The binder covered a largely hydrophobic surface on the PocR ligand-binding domain-containing protein from Megasphaera sp., where a helix lies beside several strands and loops, with charged residues around the rim. Structures and effects on binding alike came from a prediction model, so they are plausible estimates rather than measurements.

Target sequence: MPMTITLSKEDRVKKMVRSIMQDYTNATSIACIFADIQGKERSSKYNFTKFCHFMRSIPEFRSKCYQCDLCGGLETFKNRSCCPYRCHAGLVDFSIPVVCENQLHGFIVSGQMISDDMRIPNLQAQTPW

Starting minibinder, 85 residues: MSERTLELLKADLEEMPEAAEFLKENGFESSSEFVEELKKNPDKELLLRFLKAMQKSENFILVLIRYMELFNEYYQEKLEEEEEE

Predicted complex (target, then binder):
């Protein structure tokens, strides 16, 4: 630990995110990852399914995964309400924006779940493109 | 824990009859009582018990979302308390 200097804001946010994800992944078997404000992976993959590990190993599919997570996270941030959504492959995810001192630091993305709930929209239906 | 997120949790619980056993086992007569306790005394372990108790609920996805929102707010408040040292 550096001398008596308090941790930087970014380091404190990382510590906070790690604590949340550890408690969550220890309590459930549900997939979880932290993504930055560009959608890039900033943590290890926790509880990822074999399917999503495979998808992320292929650049074109990985890019679609990042786009879905970023879009879902930004929708949650804009609406101030987290709602589940279906990714490009039809799996159910949700995204929690991590905001500290009015600054968005990224998203905790969780899911890779199978659900028949027809109320859960796919991202294509929520994008203007 | 924000009042908005706690009100959403209260509304969710009113639509989850399967949560009644959890509430009774933990000494709560209603969802309002549970939410007021969390508001007065933010309690990480109580939230973890809630998540575990609801693992088999058909509403588990909504439980996961509410848990994560509340946990994010819990840890944000702890981070801000550490800054006041």
């Amino acid at each position: 630990m550096p001398m008596t200097i308090t941790l930087s804001k970014e380091d404190r946010v990382k510590k906070m995110v790690r604590s949340i994800m550890q408690d969550y992944t220890n309590a459930t078997s549900i997939a979880c990852i932290f993504a930055d404000i560009q959608g890039k992976e900033r943590s290890s993959k926790y509880n990822f399914t074999k399917f999503c590990h495979f998808m992320r190993s292929i650049p074109e599919f990985r890019s679609k995964c990042y786009q879905c997570d970023l879009c879902g996270g930004l929708e949650t941030f804009k609406n101030r309400s987290c709602c589940p959504y279906r990714c490009h492959a039809g799996l159910v995810d949700f995204s929690i924006p991590v905001v500290c001192e009015n600054q968005l630091h990224g998203f905790i993305v969780s899911g890779q779940m199978i659900s028949d709930d027809m109320r859960i929209p796919n991202l294509q239906a929520q994008t203007p493109w | 824990m924000s009042e908005r997120t706690l009100e959403l949790l209260k509304a969710d619980l009113e639509e989850m009859p399967e949560a009644a056993e959890f509430l009774k086992e933990n000494g709560f007569e209603s969802s309002s009582e549970f939410v007021e306790e969390l508001k007065k005394n933010p309690d990480k372990e109580l939230l973890l018990r809630f998540l575990k108790a609801m693992q088999k609920s058909e509403n588990f996805i909504l439980v996961l979302i509410r848990y994560m929102e509340l946990f994010n707010e819990y840890y944000q408040e702890k981070l801000e308390e550490e800054e006041e040292e």

The binder's fifth helix ran from the target's Ile30 and Met113, across Tyr24 and Phe94, to Arg12, with its fourth helix alongside. Below, mutated residues are always the binder's, and the residues they touch are the target's.

## Trial 1: positions 61 and 63

Ile61Leu altered a contact with Pro84 and Met113, while Val63Leu changed a residue with no steady partner. The pair was predicted to be deleterious. Leu61 additionally reached Phe94, but the binder's Phe71 lost Ile20 and Asp23, so the helix may have settled differently.

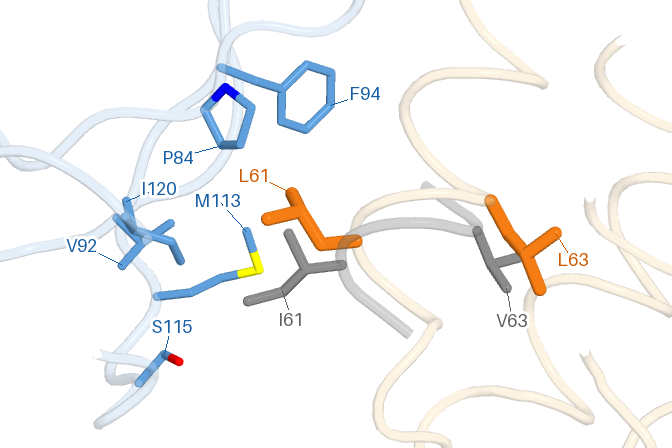
Ile61Leu and Val63Leu near Pro84, Phe94 and Met113, with old side chains gray, new ones orange and target residues blue. Each close-up shows one of several predicted models, with close polar atoms joined by dashes; the text counts only contacts that most of the models share.

## Trial 2: positions 48, 68, 76 and 79

Leu48Lys, Met68Leu, Gln76Tyr and Leu79Met came together. Leu48 had grazed Asp23 and Ala27, Met68 lay among Ile20, Tyr24, Phe94, Ile96 and Ile108, Gln76 hydrogen-bonded to the Val99 backbone, and Leu79 touched Arg12.

Expected to enhance affinity, this design became the current lead. Leu68 stayed in the central hydrophobic patch, Tyr76 reached Cys100 and the Glu101 backbone, and both Tyr76 and Met79 covered Met16. Burying that methionine may have helped, though no mutation was isolated.

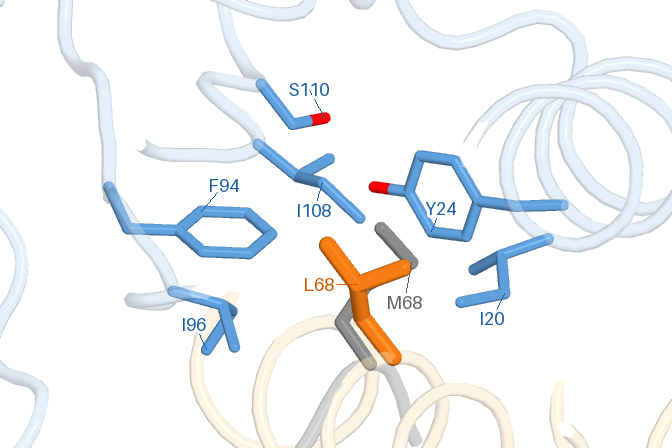
Met68Leu among the target's Tyr24, Phe94 and Ile96.

## Trial 3: positions 51 and 71

Leu51Phe enlarged a residue resting on Thr28, and Phe71Leu shrank one against Ile20 and Asp23. The exchange was predicted to be beneficial and was carried forward. Phe51 added Ala27, Leu71 lay against Asp23 and Tyr24, and the binder's Leu47 and Tyr67 gained Ala27 and Thr28, respectively. Together they probably fitted the end of the target helix more closely.

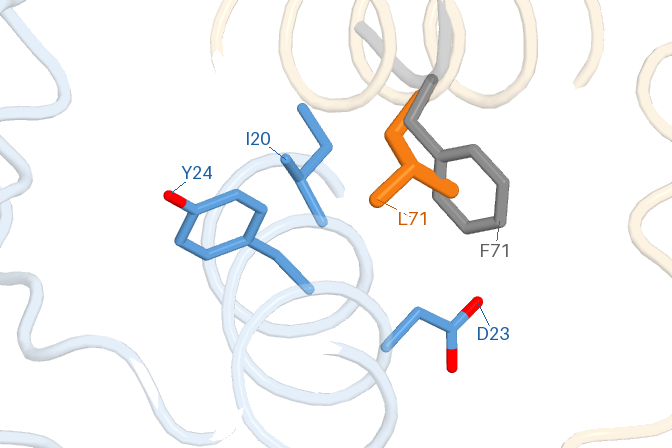
Phe71Leu beside the target's Ile20, Asp23 and Tyr24.

## Trial 4: positions 65, 67, 68 and 72

Ile65Ser, Tyr67Phe, Leu68Met and Asn72Thr changed central residues that together covered the surface from Cys82 and Phe94 to Ile20, Tyr24 and Thr28. The predicted effect was neutral, and the current lead stood. Thr72 lost Ile96, but the other three kept their partners, suggesting that the Tyr67 hydroxyl mattered little.

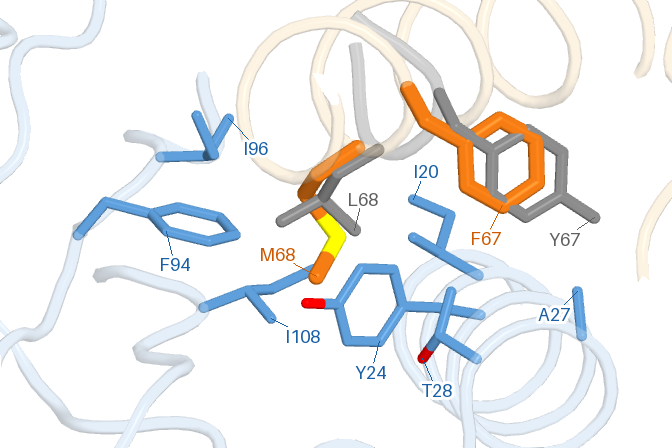
Leu68Met and Tyr67Phe near the target's Tyr24, Thr28 and Phe94.

## Trial 5: positions 61, 64, 71 and 72

Ile61Leu returned with Leu64Tyr, Leu71Arg and Asn72Trp. Leu64 had nestled among Tyr24, Thr28, Ile30, Phe94 and Met113, Leu71 against Asp23 and Tyr24, and Asn72 against Ile20 and Ile96. The set was expected to reduce affinity.

Arg71 formed a salt bridge with Asp23 and Trp72 spread from Val13 to Val99, yet Tyr64 lost Met113 and the binder's Tyr67 lost Ala27 and Thr28. The added bulk may have disturbed existing packing.

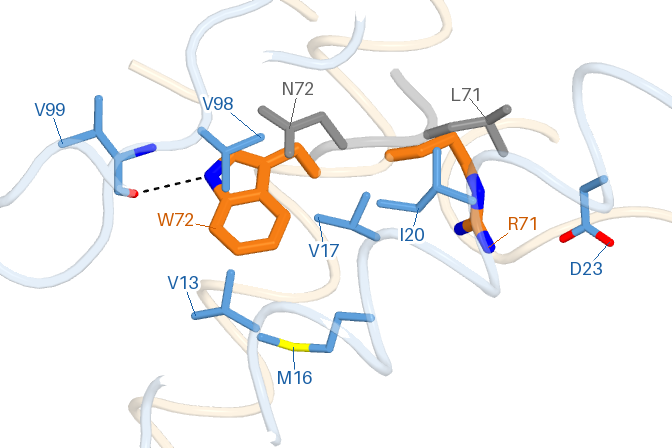
Asn72Trp and Leu71Arg near the target's Met16, Ile20 and Asp23.

## Trial 6: positions 64, 65, 69 and 76

Leu64Ala and Ile65Ser trimmed two residues bordering Phe94, Glu69Val replaced one skimming Cys82 and Ile96, and Tyr76His changed the ring on Met16 and Cys100. Predicted affinity hardly moved. Ala64 made only faint contact, but the binder's Ile61 reached Phe94 and Val69 met Cys82, perhaps compensating.

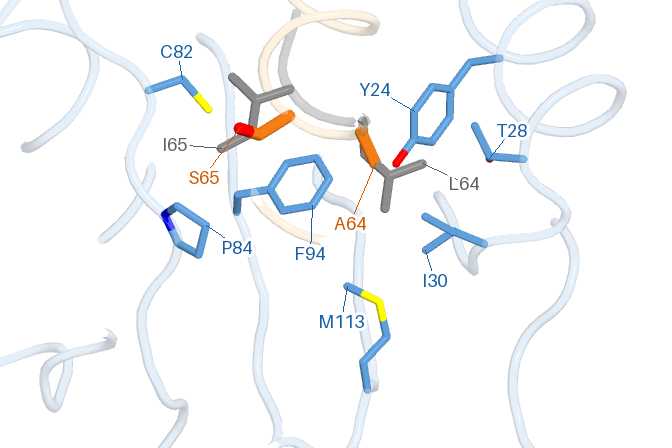
Leu64Ala and Ile65Ser facing the target's Tyr24, Cys82 and Phe94.

## Trial 7: positions 64 and 65

Leu64Trp enlarged the leucine between Tyr24 and Met113, and Ile65Met lengthened its neighbour on Cys82 and Phe94. This combination was predicted to be deleterious. Met65 added Pro84, but Trp64 lost Met113, and the binder's Phe60 and Tyr67 left Ile30 and Thr28. The same losses had accompanied Tyr64, suggesting too little room for a large ring.

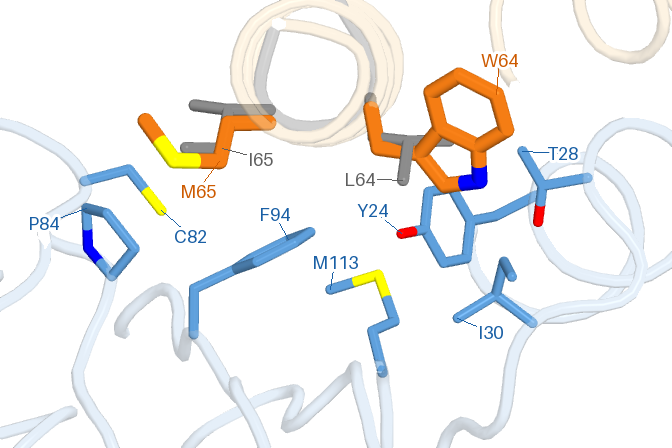
Leu64Trp and Ile65Met near the target's Ile30, Pro84 and Met113.

## Trial 8: positions 72 and 83

Asn72Thr, at Ile20 and Ile96, was paired with Glu83Lys, which reversed a charge bridged to Arg12 but close to Glu101. No change in affinity was expected. Thr72 again lost Ile96, while Lys83 paired with Glu101, apparently trading one salt bridge for another.

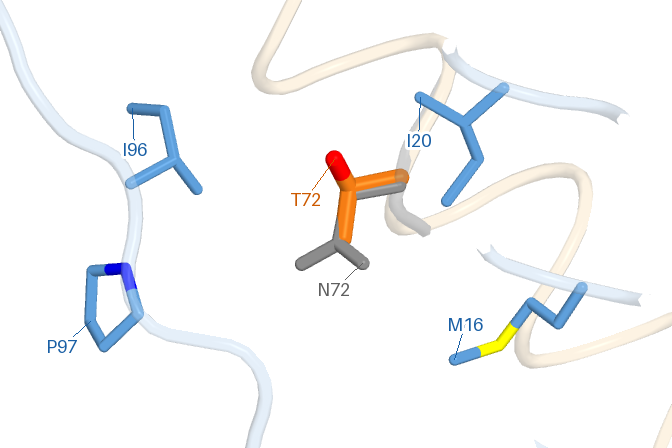
Asn72Thr beside the target's Ile20 and Ile96.

## Trial 9: positions 64 and 76

Leu64Ala cut back the leucine beside Ile30 and Phe94, and Tyr76Lys removed the ring from Met16 and Cys100. Together they were predicted to be neutral. Lys76 hydrogen-bonded to the Val99 backbone, while the binder's Phe60, Ile61 and Met79 picked up Met113, Phe94 and Cys100, possibly covering the vacated surface.

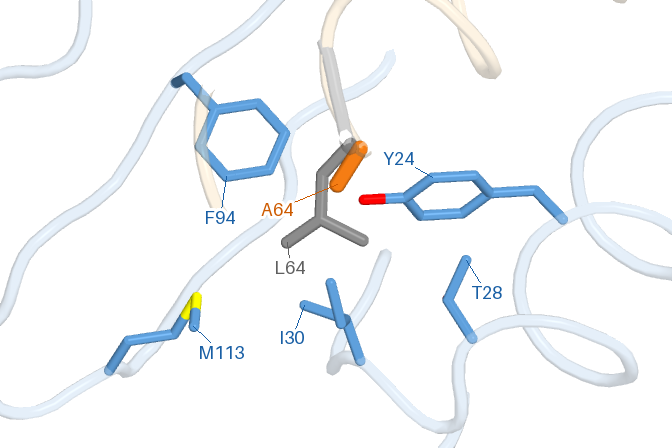
Leu64Ala facing the target's Ile30, Phe94 and Met113.

## Trial 10: positions 48, 61, 65 and 75

Lys48Gln changed a contact with Asn26 and Ala27, Ile61Thr and Ile65Ala shrank residues over Pro84 and Cys82, and Tyr75Trp replaced a ring on Ser19, Ile20 and Asp23. Expected affinity stayed level. All four retained their partners, and Trp75 preserved the tyrosine's hydrogen bond to Asp23, presumably through its indole NH.

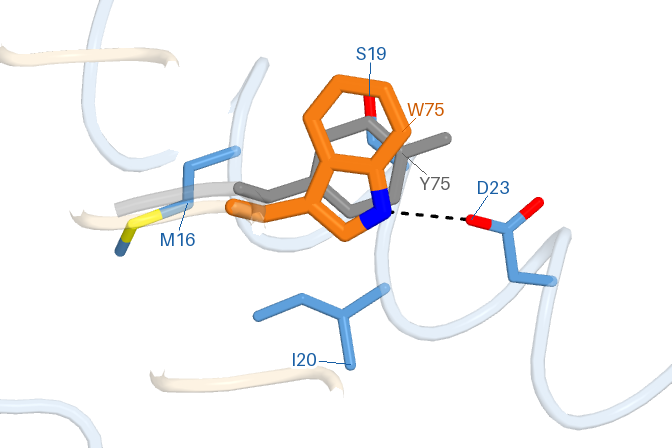
Tyr75Trp beside the target's Ser19, Ile20 and Asp23.

## Trial 11: positions 51, 75, 76 and 83

Phe51Leu and Tyr76Gln restored starting residues at contacts with Thr28 and Met16, while Tyr75Gln and Glu83Asp altered the partners of Asp23 and Arg12. The prediction was neutral. Gln75 still hydrogen-bonded to Asp23 and Asp83 still bridged to Arg12, which may explain why smaller side chains sufficed.

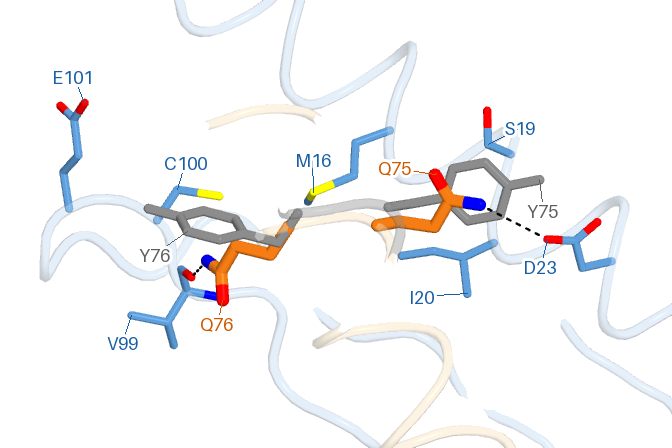
Tyr75Gln and Tyr76Gln near the target's Met16, Asp23 and Val99.

## Trial 12: positions 72 and 75

Asn72Val and Tyr75Arg replaced two neighbours of Ile20, the tyrosine also bonding to Asp23. They were expected to leave affinity about the same. Val72 lost Ile96, while Arg75 formed a salt bridge with Asp23 and a hydrogen bond to Ser19. The aspartate seemed to accept quite different donors.

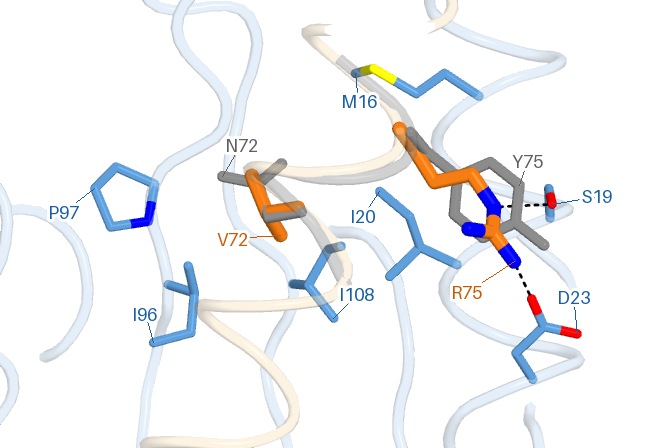
Tyr75Arg and Asn72Val near the target's Ser19, Ile20 and Asp23.

## Trial 13: positions 48 and 79

Lys48Ile removed a charge beside Asn26 and Ala27, and Met79Tyr put a ring where methionine had touched Arg12 and Met16. Neither gain nor loss was predicted. Ile48 kept Ala27 and Tyr79 kept both partners, as might be expected at permissive edge positions.

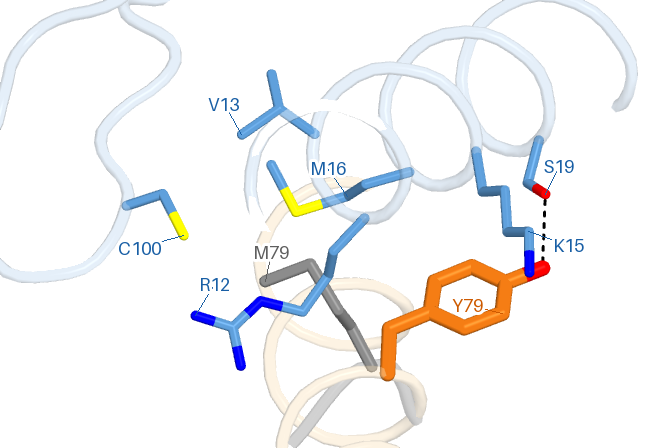
Met79Tyr beside the target's Arg12 and Met16.

## Trial 14: positions 55 and 69

Gln55Arg lengthened a residue with no lasting target contact, and Glu69Gln neutralized one that only brushed Cys82 and Ile96. The pair was expected to enhance affinity, and replaced the trial 3 design as the current lead. Arg55 hydrogen-bonded to the Thr28 backbone, and Gln69 settled against Ile96. Arginine may suit the exposed carbonyls at a helix end, and an amide should cost less than a carboxylate to place against hydrophobic surface. Either could account for the gain.

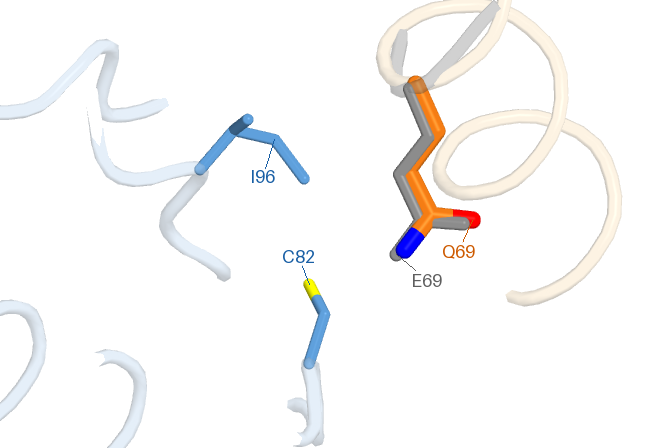
Glu69Gln near the target's Cys82 and Ile96.

## Trial 15: positions 64 and 83

Leu64Ala and Glu83Lys were combined, removing the leucine's packing around Phe94 and the glutamate's bridge to Arg12. The result was predicted to be neutral. Lys83 switched to Glu101, and the binder's Phe60 and Ile61 again reached Met113 and Phe94, consistent with neighbours making up for alanine.

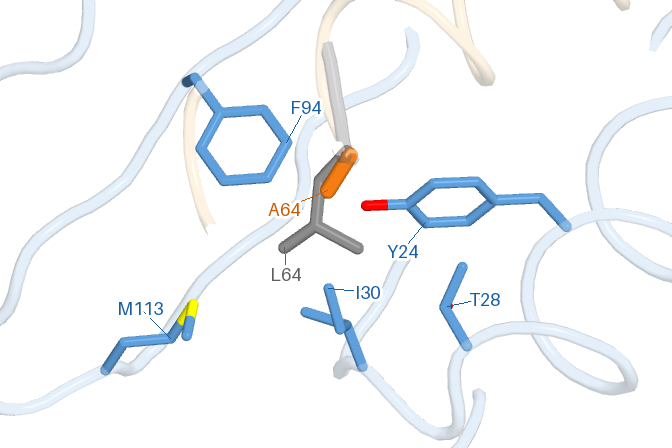
Leu64Ala among the target's Tyr24, Phe94 and Met113.

## Trial 16: positions 71 and 79

Leu71Met changed the contact with Asp23 and Tyr24, and Met79Phe the one with Arg12 and Met16. Predicted affinity was essentially unchanged. Phe79 added Val13 and Cys100, but Met71 and the binder's Leu64 both lost Tyr24, so gains at the edge may have offset central losses.

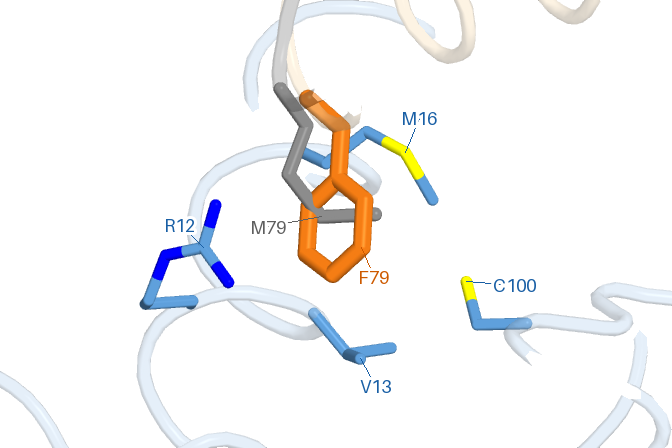
Met79Phe near the target's Arg12, Val13, Met16 and Cys100.

## Trial 17: positions 48, 64, 79 and 83

Lys48Glu reversed a charge loosely adjoining Asn26 and Ala27, Leu64Gly removed the side chain beside Phe94, and Met79Arg and Glu83Arg replaced two partners of Arg12. These mutations were expected to reduce affinity. Neither arginine engaged Arg12, Gly64 scarcely reached the target, and the binder's Phe51 lost Ala27 and Thr28. Glycine may have loosened the helix in a way alanine did not, and repulsion from Arg12 could have contributed.

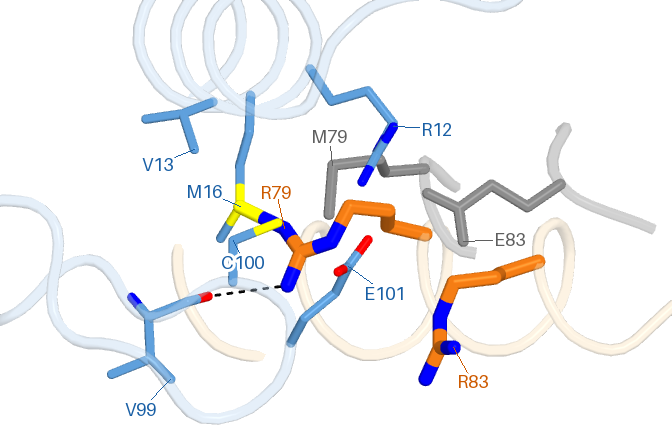
Met79Arg and Glu83Arg near the target's Arg12, Met16 and Glu101.

## Trial 18: positions 60, 69, 75 and 83

Phe60Tyr, Gln69Arg, Tyr75Trp and Glu83Ala altered contacts with Ile30, Ile96, Asp23 and Arg12, respectively. Their net effect was predicted to be neutral. Arg69 and Trp75 kept their partners, Tyr60 and Ala83 made only glancing contact, and the binder's Arg55 lost its hydrogen bond. The contacts do not clearly explain this tolerance.

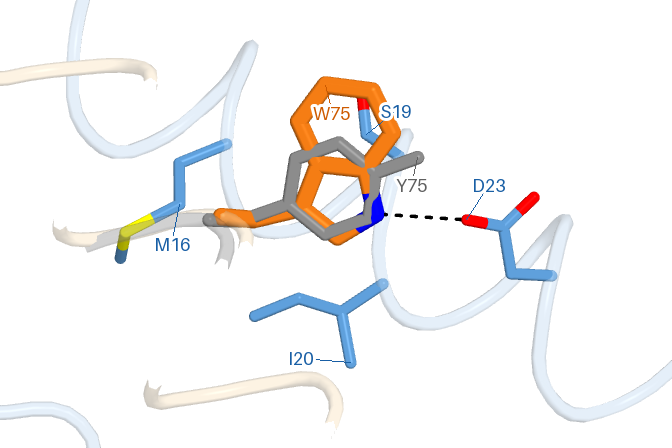
Tyr75Trp near the target's Met16, Ile20 and Asp23.

## Trial 19: positions 47, 68, 75 and 76

Leu47Tyr changed a contact with Ala27, Leu68Asn the leucine among Tyr24, Phe94, Ile96 and Ile108, Tyr75Glu the donor to Asp23, and Tyr76Lys the ring on Met16 and Cys100. The set was predicted to be strongly deleterious. The binder could not be placed reliably, leaving its contacts unknown. A polar amide in the hydrophobic centre and a carboxylate facing Asp23 are plausible causes, although neither was tested alone.

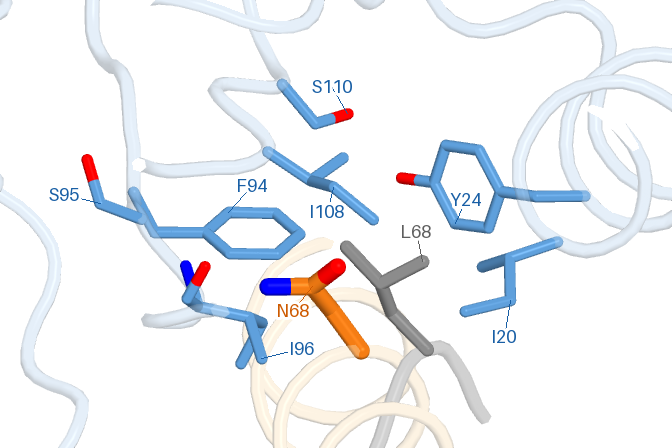
Leu68Asn, laid onto the earlier design's pose, among the target's Tyr24, Phe94, Ile96 and Ile108.

## The resulting design

The best design came from trial 14 and carried Leu48Lys, Leu51Phe, Gln55Arg, Met68Leu, Glu69Gln, Phe71Leu, Gln76Tyr and Leu79Met. It was expected to have greatly enhanced affinity over the start, and its interface was modelled with confidence.

Final sequence: MSERTLELLKADLEEMPEAAEFLKENGFESSSEFVEELKKNPDKELLKRFFKAMRKSENFILVLIRYLQLLNEYYYEKMEEEEEE

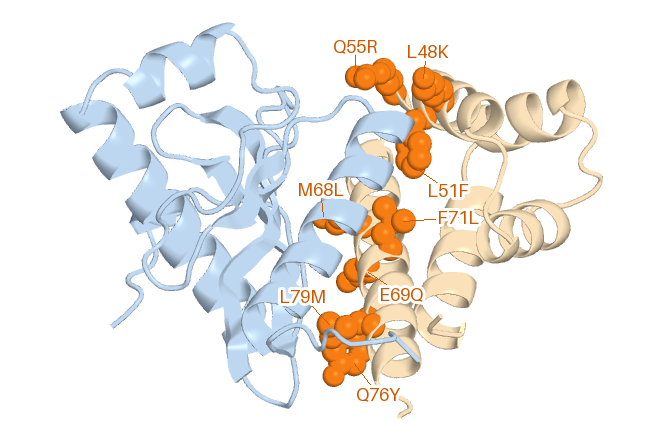
The final complex, with the target pale blue, the binder pale orange and side chains that differ from the start as orange spheres.

## What this target wants

The predictions favored a helix with leucine or methionine at binder position 68, over the target's Tyr24, Phe94 and Ile96. Position 64 suited leucine or alanine, 67 an aromatic ring, and 75 a hydrogen-bond donor for the target's Asp23.

Gains came in groups: Tyr76 and Met79 over the target's Met16 (alongside Lys48 and Leu68), Phe51 with Leu71 along the target helix, and Arg55 with Gln69 at Thr28 and Ile96. Several of these could later be replaced without a predicted cost, and positions 48, 65, 76 and 83 accepted varied chemistry.

The predictions argued against large rings or glycine at 64, leucine at 61, and above all the set containing Asn68 and Glu75, though each warning rests on combined mutations. Extra contacts at the rim were not favored when central packing slipped.